Substitutions in a minibinder against an LprI-like protein

The target is a lysozyme inhibitor LprI-like N-terminal domain-containing protein from Pseudomonadaceae.

Target sequence, possibly a single domain: MTMPTLYKYLSLVFLPLTAWADYDMQYQACLDASGAINNASVAGCAEGVSEAAKKEMNRVYQQLFLKLQEGAPQDAQQLEATQKAWLIYRNSQCDLQGKHVGSPMYYTCPMQLNIQRVEELKFLLENGD

Starting binder sequence: DEEEESLEEVYKEMLALSNEDPEVKEKVENQLSEEEVREIFLEMVEVAEESGVSDSNFKIKLKSGFKPAILNQ

A model of the two together, with the target as the first chain:
């Protein structure tokens, strides 16, 4: 019995949306608890979610680096280089958004990029050798 | 075969090595408090212990993750 191609692709879609939904729920819950949506509450709530994402990013990065170091040391060096380049990109991109879109972007841009990087690193950790 | 280093000695060694990277040095000296840097180090110790690497690899694990973790702040 063969399943329709559409059902196969539906299963794949749920995985990425679940990760974003968890961080988005944390951010929205923080805004709701603050009682007002303004620059201060956005900055505080985005910083909190961004801190959670950064901690997870460091955890996943460290696990991935050690896995690569033991099995493929040149790839561990490549990972370190990609992470350093990504950090430069995040900071430069978010500075541009803060300057040209608006000051809340100094907080929400890093939050969004940190969440995305966590998923990228988890993909390598979970689907690599 | 060598004497085990205390966590405090490993921490000081990582701070000394981080001074060789200008971006890490800037973060440690001008953007983060000493308490924040120490907290990052202790979180990394927890991850290293959870990963189950041998004691001989523990120091390498901490040194490899410290610079990116500081820069991530």
């Amino acid at each position: 019995m063969t399943m329709p191609t559409l059902y196969k692709y539906l299963s794949l879609v749920f995985l990425p949306l679940t990760a974003w939904a968890d961080y988005d729920m944390q951010y929205q819950a923080c805004l709701d608890a603050s009682g007002a949506i303004n620059n201060a509450s956005v900055a505080g709530c985005a910083e909190g979610v961004s801190e959670a994402a950064k901690k997870e990013m460091n955890r996943v990065y460290q696990q991935l680096f050690l896995k690569l170091q033991e099995g493929a040391p040149q790839d561990a060096q490549q990972l370190e280089a990609t992470q350093k380049a990504w950090l430069i990109y995040r900071n430069s991109q978010c500075d541009l958004q803060g300057k040209h879109v608006g000051s809340p972007m100094y907080y929400t841009c890093p939050m969004q990029l940190n969440i995305q990087r966590v998923e990228e690193l988890k993909f390598l950790l979970e689907n690599g050798d | 075969d060598e004497e085990e280093e205390s966590l405090e000695e490993v921490y000081k060694e990582m701070l000394a090595l981080s001074n060789e990277d200008p971006e890490v040095k800037e973060k440690v000296e001008n953007q983060l408090s000493e308490e924040e840097v120490r907290e990052i180090f202790l979180e990394m110790v927890e991850v290293a212990e959870e990963s189950g690497v041998s004691d001989s690899n523990f120091k390498i694990k901490l040194k490899s993750g410290f610079k990116p973790a500081i820069l991530n702040q």

All structures and binding outcomes described here are computed predictions, and none has been measured.

The first mutant makes the substitution N72K in the starting binder, which serves as the initial reference. Asn72, in the binder's fourth helix, lies against target Lys54, Met57 and Leu87 and hydrogen bonds to Asn58 and Arg90. With N72K applied, predicted binding is reduced, and the substitution is dropped. The mutant has no reliable bound structure, but a likely cause is that lysine cannot accept hydrogen bonds as the amide can, and brings positive charge near target Lys54 and Arg90.

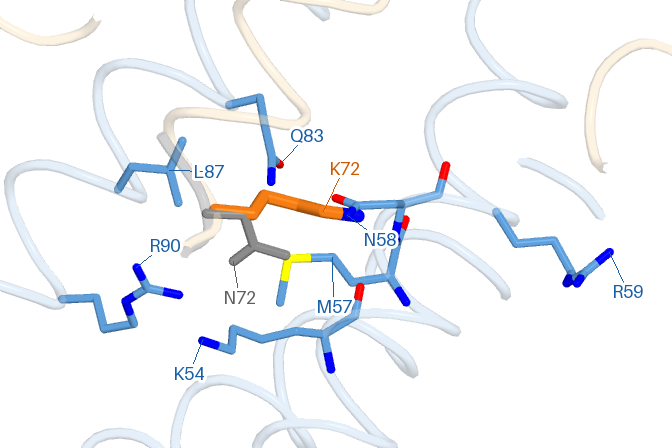
N72K, with the old side chain in gray, the new one in orange, and target residues including Lys54, Asn58 and Arg90 in blue. In every panel, a dashed line is a polar contact in that particular model; the text counts only contacts that most of the models share.

A69D changes a fourth-helix alanine that only grazes target Asn58. Swapped into the reference, it is predicted to impair binding, so alanine stays. The aspartate's contacts are uncertain. A charged group this close to the target may give up water without finding a partner, and aspartate also supports a helix less well than alanine.

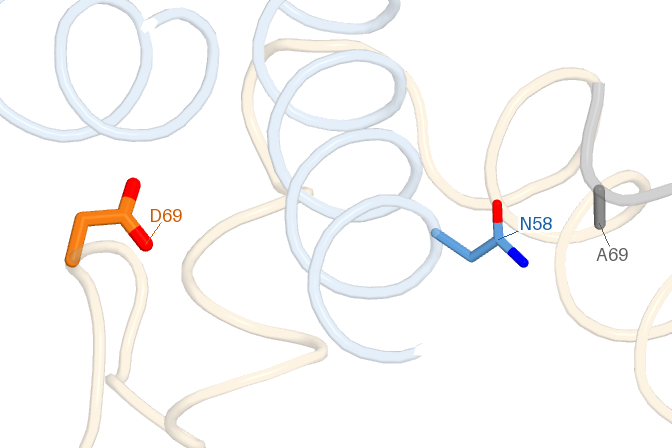
A69D on the binder, beside target Asn58.

E50Y replaces a glutamate in the third helix that forms a salt bridge with target Arg59. Computed binding is down against the reference, and Glu50 is retained. The mutant cannot be placed with confidence, though losing the charge pair is a plausible cause, since tyrosine is neutral.

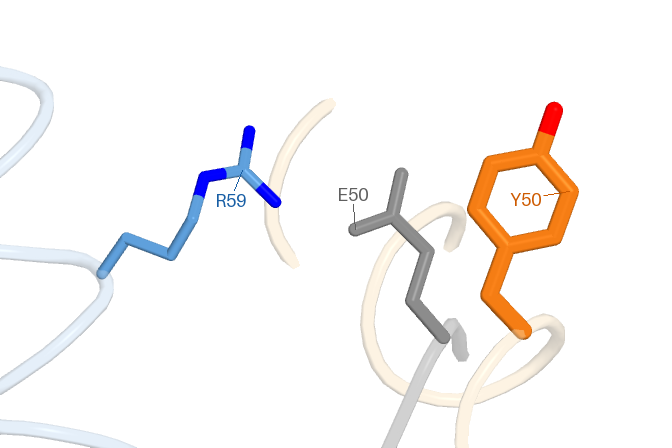
E50Y on the binder, with target Arg59.

E23N and L71H come together. Glu23, in the second helix, has no lasting target contact, while Leu71, in the fourth, rests on target Leu87. This mutant is expected to bind less avidly than the reference and is set aside. Its bound position is unclear. Polar histidine may be a poor partner for a leucine, but the two substitutions cannot be judged separately.

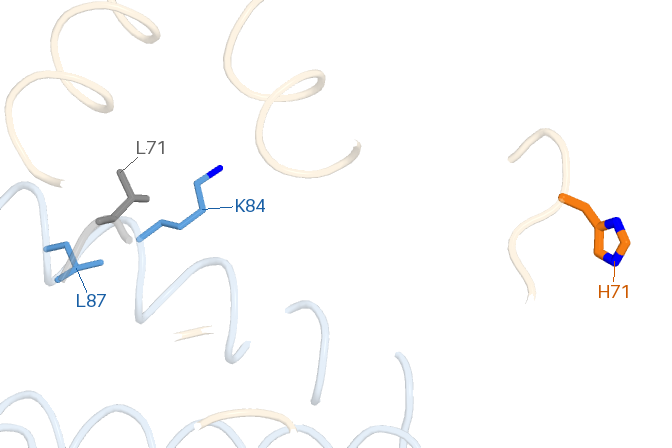
L71H on the binder, with target Lys84 and Leu87.

N19S shortens a first-helix residue that makes no consistent contact with the target. Under this substitution, the interaction is predicted to be disfavored, and the reference stands. No dependable complex emerges, and the contacts do not explain the result.

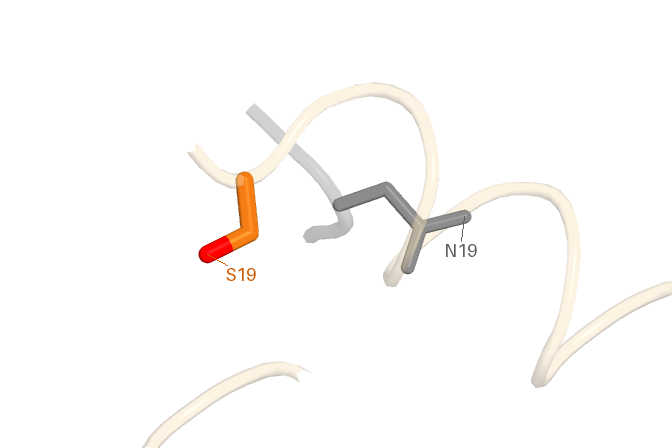
N19S on the binder, with no target residue near enough to draw.

L71W puts the largest aromatic side chain in place of the leucine that meets target Leu87. With L71W applied, modelled binding is reduced, so it is not kept. Where the tryptophan would settle is unknown, but its rigid rings may fit this spot less easily than a compact aliphatic group.

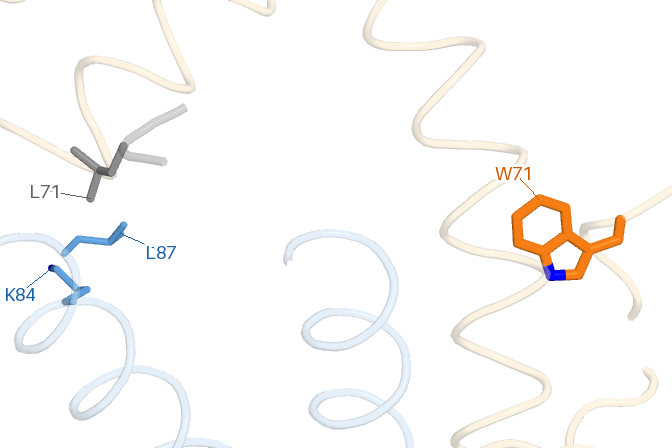
L71W on the binder, near target Lys84 and Leu87.

A48E alters a third-helix alanine in marginal contact with target Gln62. Introduced into the reference, it weakens predicted binding and is discarded. Without a trustworthy structure the reason is tentative: there may be little room here for a long, charged side chain.

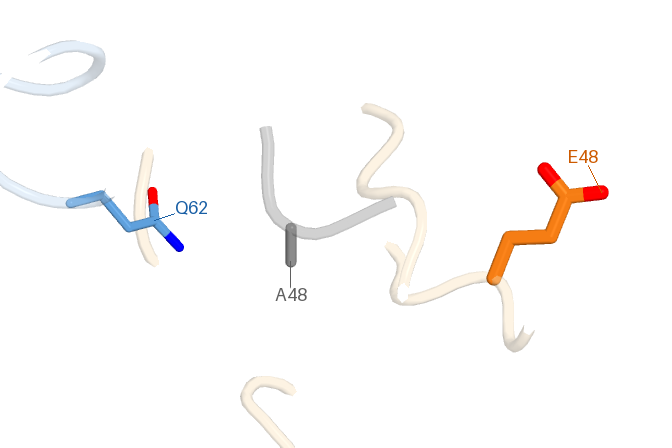
A48E on the binder, beside target Gln62.

D21Q removes the charge from a loop aspartate that brushes target Lys84. Binding is computed to fall relative to the reference, which keeps Asp21. The glutamine's contacts are unresolved. Opposite charges attract even without close packing, so a loose attraction to the target lysine may have been lost.

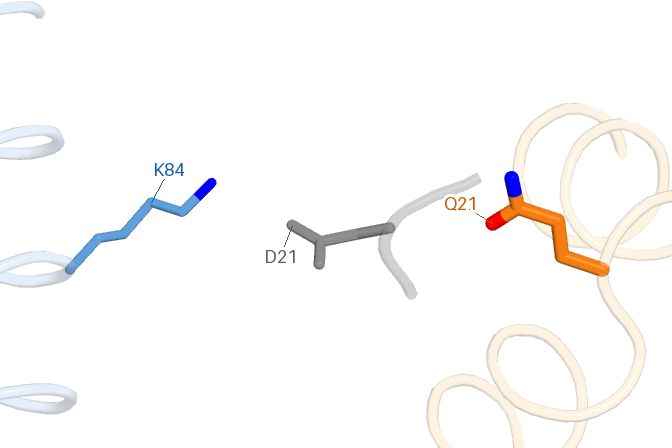
D21Q on the binder, with target Lys84.

The next mutant combines V47A and N72P. Val47, in the third helix, sits against target Arg59 and Gln62, and Asn72 hydrogen bonds to target Asn58 and Arg90. The pair is predicted to bind less avidly than the reference, and neither is carried forward. No clear binding mode is found, and either change could be responsible. Alanine offers less packing surface, while proline removes the side-chain amide and tends to disturb helices.

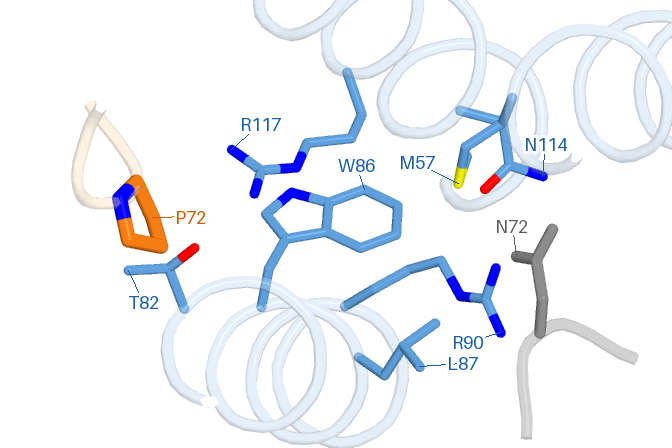
N72P on the binder, with target residues including Met57, Trp86, Leu87 and Arg90.

E43V is paired with A69G. Glu43, in the third helix, lightly contacts target Lys55, as Ala69 does target Asn58. With both present, the interaction is expected to be disfavored, leaving the reference unchanged. The mutant's placement is uncertain. Valine removes a negative charge near a lysine and glycine may loosen the fourth helix, but neither effect is isolated.

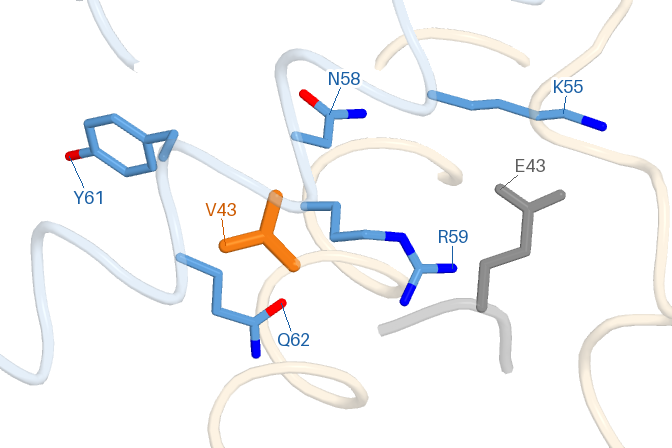
E43V on the binder, with target residues including Lys55, Asn58 and Arg59.

L71F exchanges the leucine facing target Leu87 for phenylalanine. With L71F applied, predicted binding is reduced, and leucine stays. The new contacts cannot be assigned. Every ring tried here appears in a poorer design, and since phenylalanine is itself hydrophobic, side-chain shape probably matters as well as hydrophobicity.

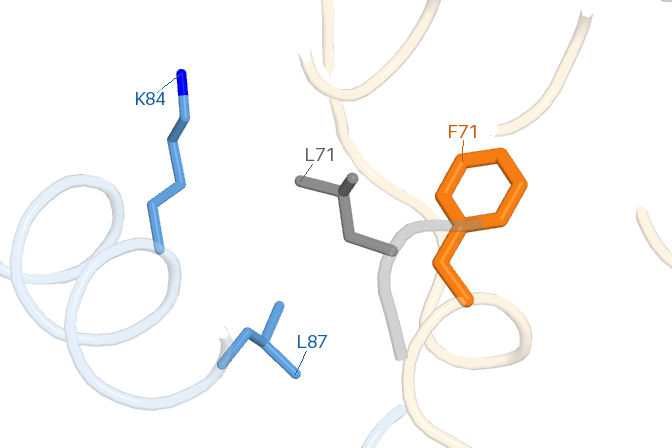
L71F on the binder, alongside target Lys84 and Leu87.

S64T and N72T both fall in the fourth helix. Ser64 lies against target Phe65, and Asn72 makes its polar contacts with target Asn58 and Arg90. Swapped into the reference, the pair impairs modelled binding and is dropped. The bound arrangement is doubtful. Threonine branches close to the backbone, which helices tolerate poorly, and it lacks asparagine's reach, so either position might account for the loss.

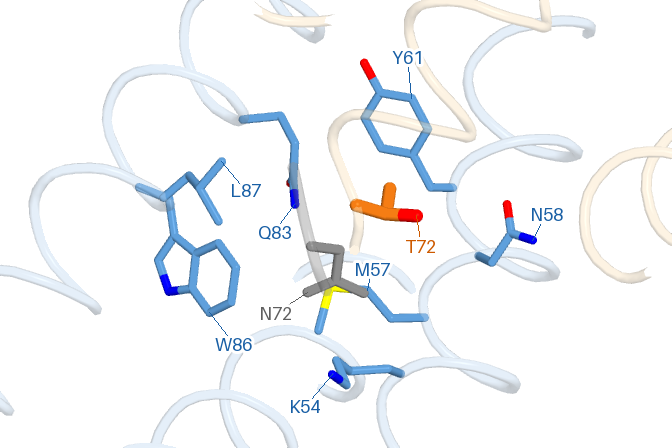
N72T on the binder, with target residues including Lys54, Asn58, Tyr61 and Leu87.

A48R and V53F enlarge two side chains. Ala48 just reaches target Gln62, and Val53, in a binder loop, leans on target Leu66. Predicted binding is down against the reference, so both are left behind. No firm contacts can be read from this mutant. Crowding at position 48 would agree with A48E, although the phenylalanine could also be at fault.

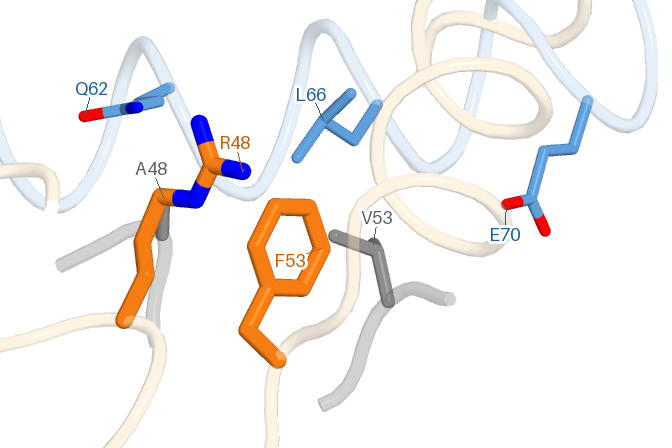
A48R and V53F on the binder, with target Gln62, Leu66 and Glu70.

E5M is combined with S51N. Glu5, in a loop near the binder's N terminus, has no persistent target contact, and Ser51, in the third helix, skims target Gln63. This mutant is predicted to bind more avidly than the reference and takes its place, carrying both substitutions forward.

Met5 still has no regular partner, and Asn51 only skims Gln63 in turn. Elsewhere, binder Leu71 gains packing against target Lys84, while binder Asn72 loses its contact with target Met57. These changes do not clearly explain the gain, and neither substitution can be credited alone.

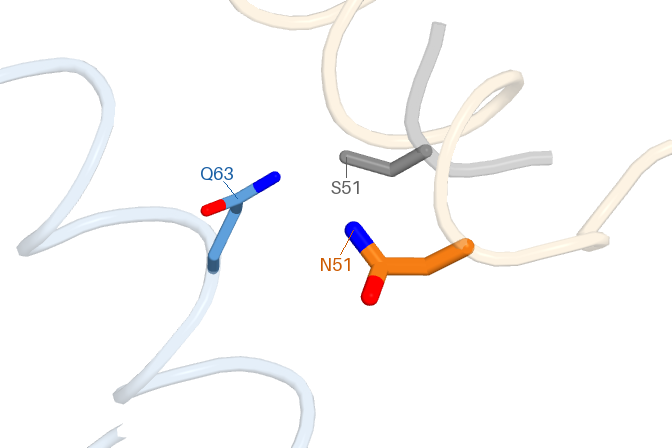
S51N on the binder, beside target Gln63.

E46K reverses the charge of a third-helix residue with no stable target contact. Under this substitution, the interaction is predicted to be strongly disfavored, and Glu46 is kept. The mutant has no convincing bound position, and direct contacts do not explain so large a loss. One possibility is longer-range repulsion, because this helix faces the positively charged target residues Lys55 and Arg59.

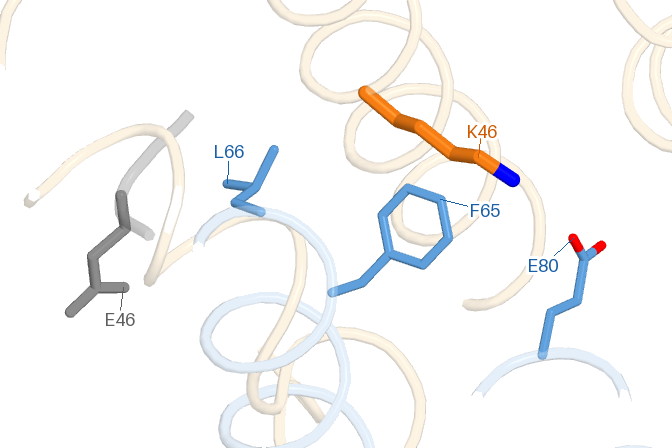
E46K on the binder, with target Phe65, Leu66 and Glu80.

K61L replaces a fourth-helix lysine that, in the current reference, lies against target Leu66 and forms a salt bridge with target Glu70. With K61L applied, predicted binding is greatly enhanced, and this mutant becomes the reference.

Leu61 gives up the salt bridge, keeps the contact with Leu66 and adds one with target Gln62. Its binder neighbor Ile60 now packs against target Phe65 and Gln69, and binder Ser64 gains a backbone hydrogen bond with target Tyr61, although binder Leu71 loses its packing against target Lys84. Leucine probably suits the nonpolar surface around Phe65 and Leu66 because it can be buried without the cost of stripping water from a charge. An exposed salt bridge, which competes with water, can be worth less than such packing.

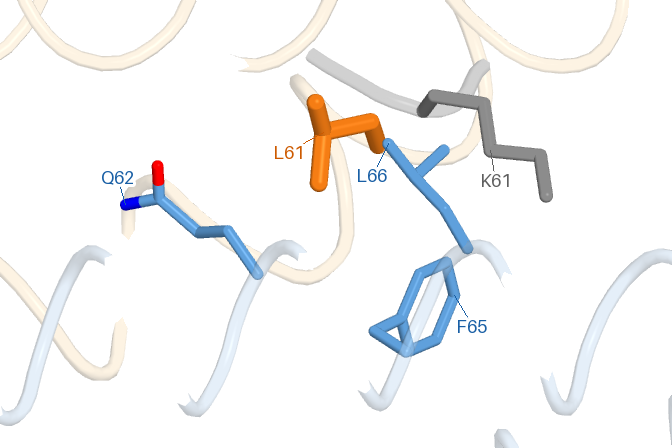
K61L on the binder, with target Gln62, Phe65 and Leu66.

M44Q comes with K63V. Met44, in the third helix, rests against target Gln62, and Lys63, in the fourth, makes glancing contact with target Glu80. The mutant is expected to bind far less avidly than the reference, and neither substitution is kept.

The binder shifts on the target. Gln44 hydrogen bonds to target Asn58 and Gln62 and packs against Asn58, while Val63 has no lasting contact. Binder Asn57 and Ile60 move onto target Leu66 as binder Asn51 leaves it. Binder Glu39 loses its salt bridge to target Lys55, and binder Val47 parts from target Gln63. The new hydrogen bonds apparently do not repay the disruption, though the shift cannot be traced to one substitution.

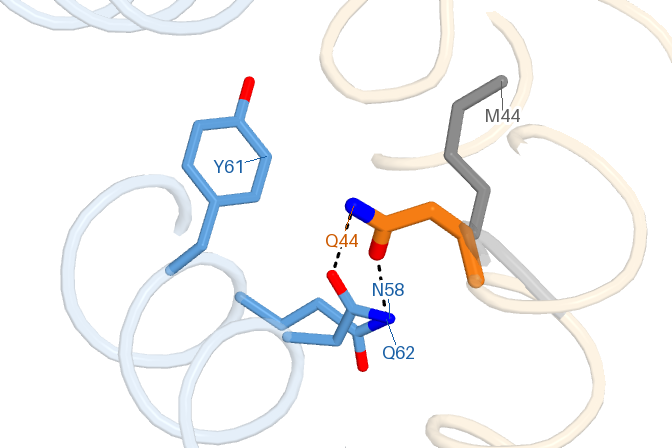
M44Q on the binder, with target Asn58, Tyr61 and Gln62.

The best design overall carries E5M, S51N and K61L. It is predicted to bind far better than the starting binder, and its interface is modelled with confidence.

Final binder sequence: DEEEMSLEEVYKEMLALSNEDPEVKEKVENQLSEEEVREIFLEMVEVAEENGVSDSNFKILLKSGFKPAILNQ

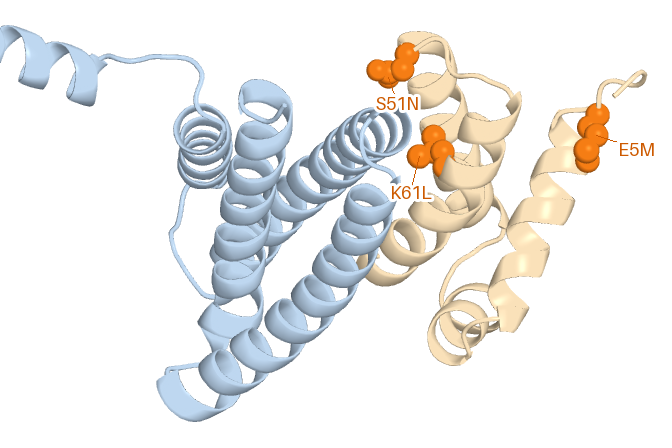
The whole final complex, with the target in pale blue, the binder in pale orange and the side chains changed from the start as orange spheres.

The predictions favor a binder that lays its third and fourth helices against the target's helical surface, with mostly aliphatic side chains around target Gln62, Phe65 and Leu66. Binder Leu61 has the clearest support, since it alone brings a large predicted gain over lysine. Binder Val53 and Asn51 join it on Leu66, Ile60 covers Phe65 and Gln69, and Met44 and Val47 meet Gln62. Binder Pro68 adds packing against target Tyr61.

Around this patch, the predictions favor matched polar groups. Acidic binder residues Glu39 and Glu43 pair with target Lys55, and the small binder Ser64 hydrogen bonds with target Tyr61 and Glu80. Binder Asn72 hydrogen bonds with target Asn58, Arg90 and the backbone of Lys54, and every mutant replacing it fares worse, though only N72K tests it alone. One imperfection remains untested: binder Lys67 sits close to the like charge of target Lys84.

The predictions also favor keeping binder Asn19, Asp21, Glu46 and Glu50, even though none is a main contact in the final complex. They argue against aromatic rings at binder position 71, charged replacements for the alanines at 48 and 69, and especially against lysine at 46 or the combination of M44Q and K63V.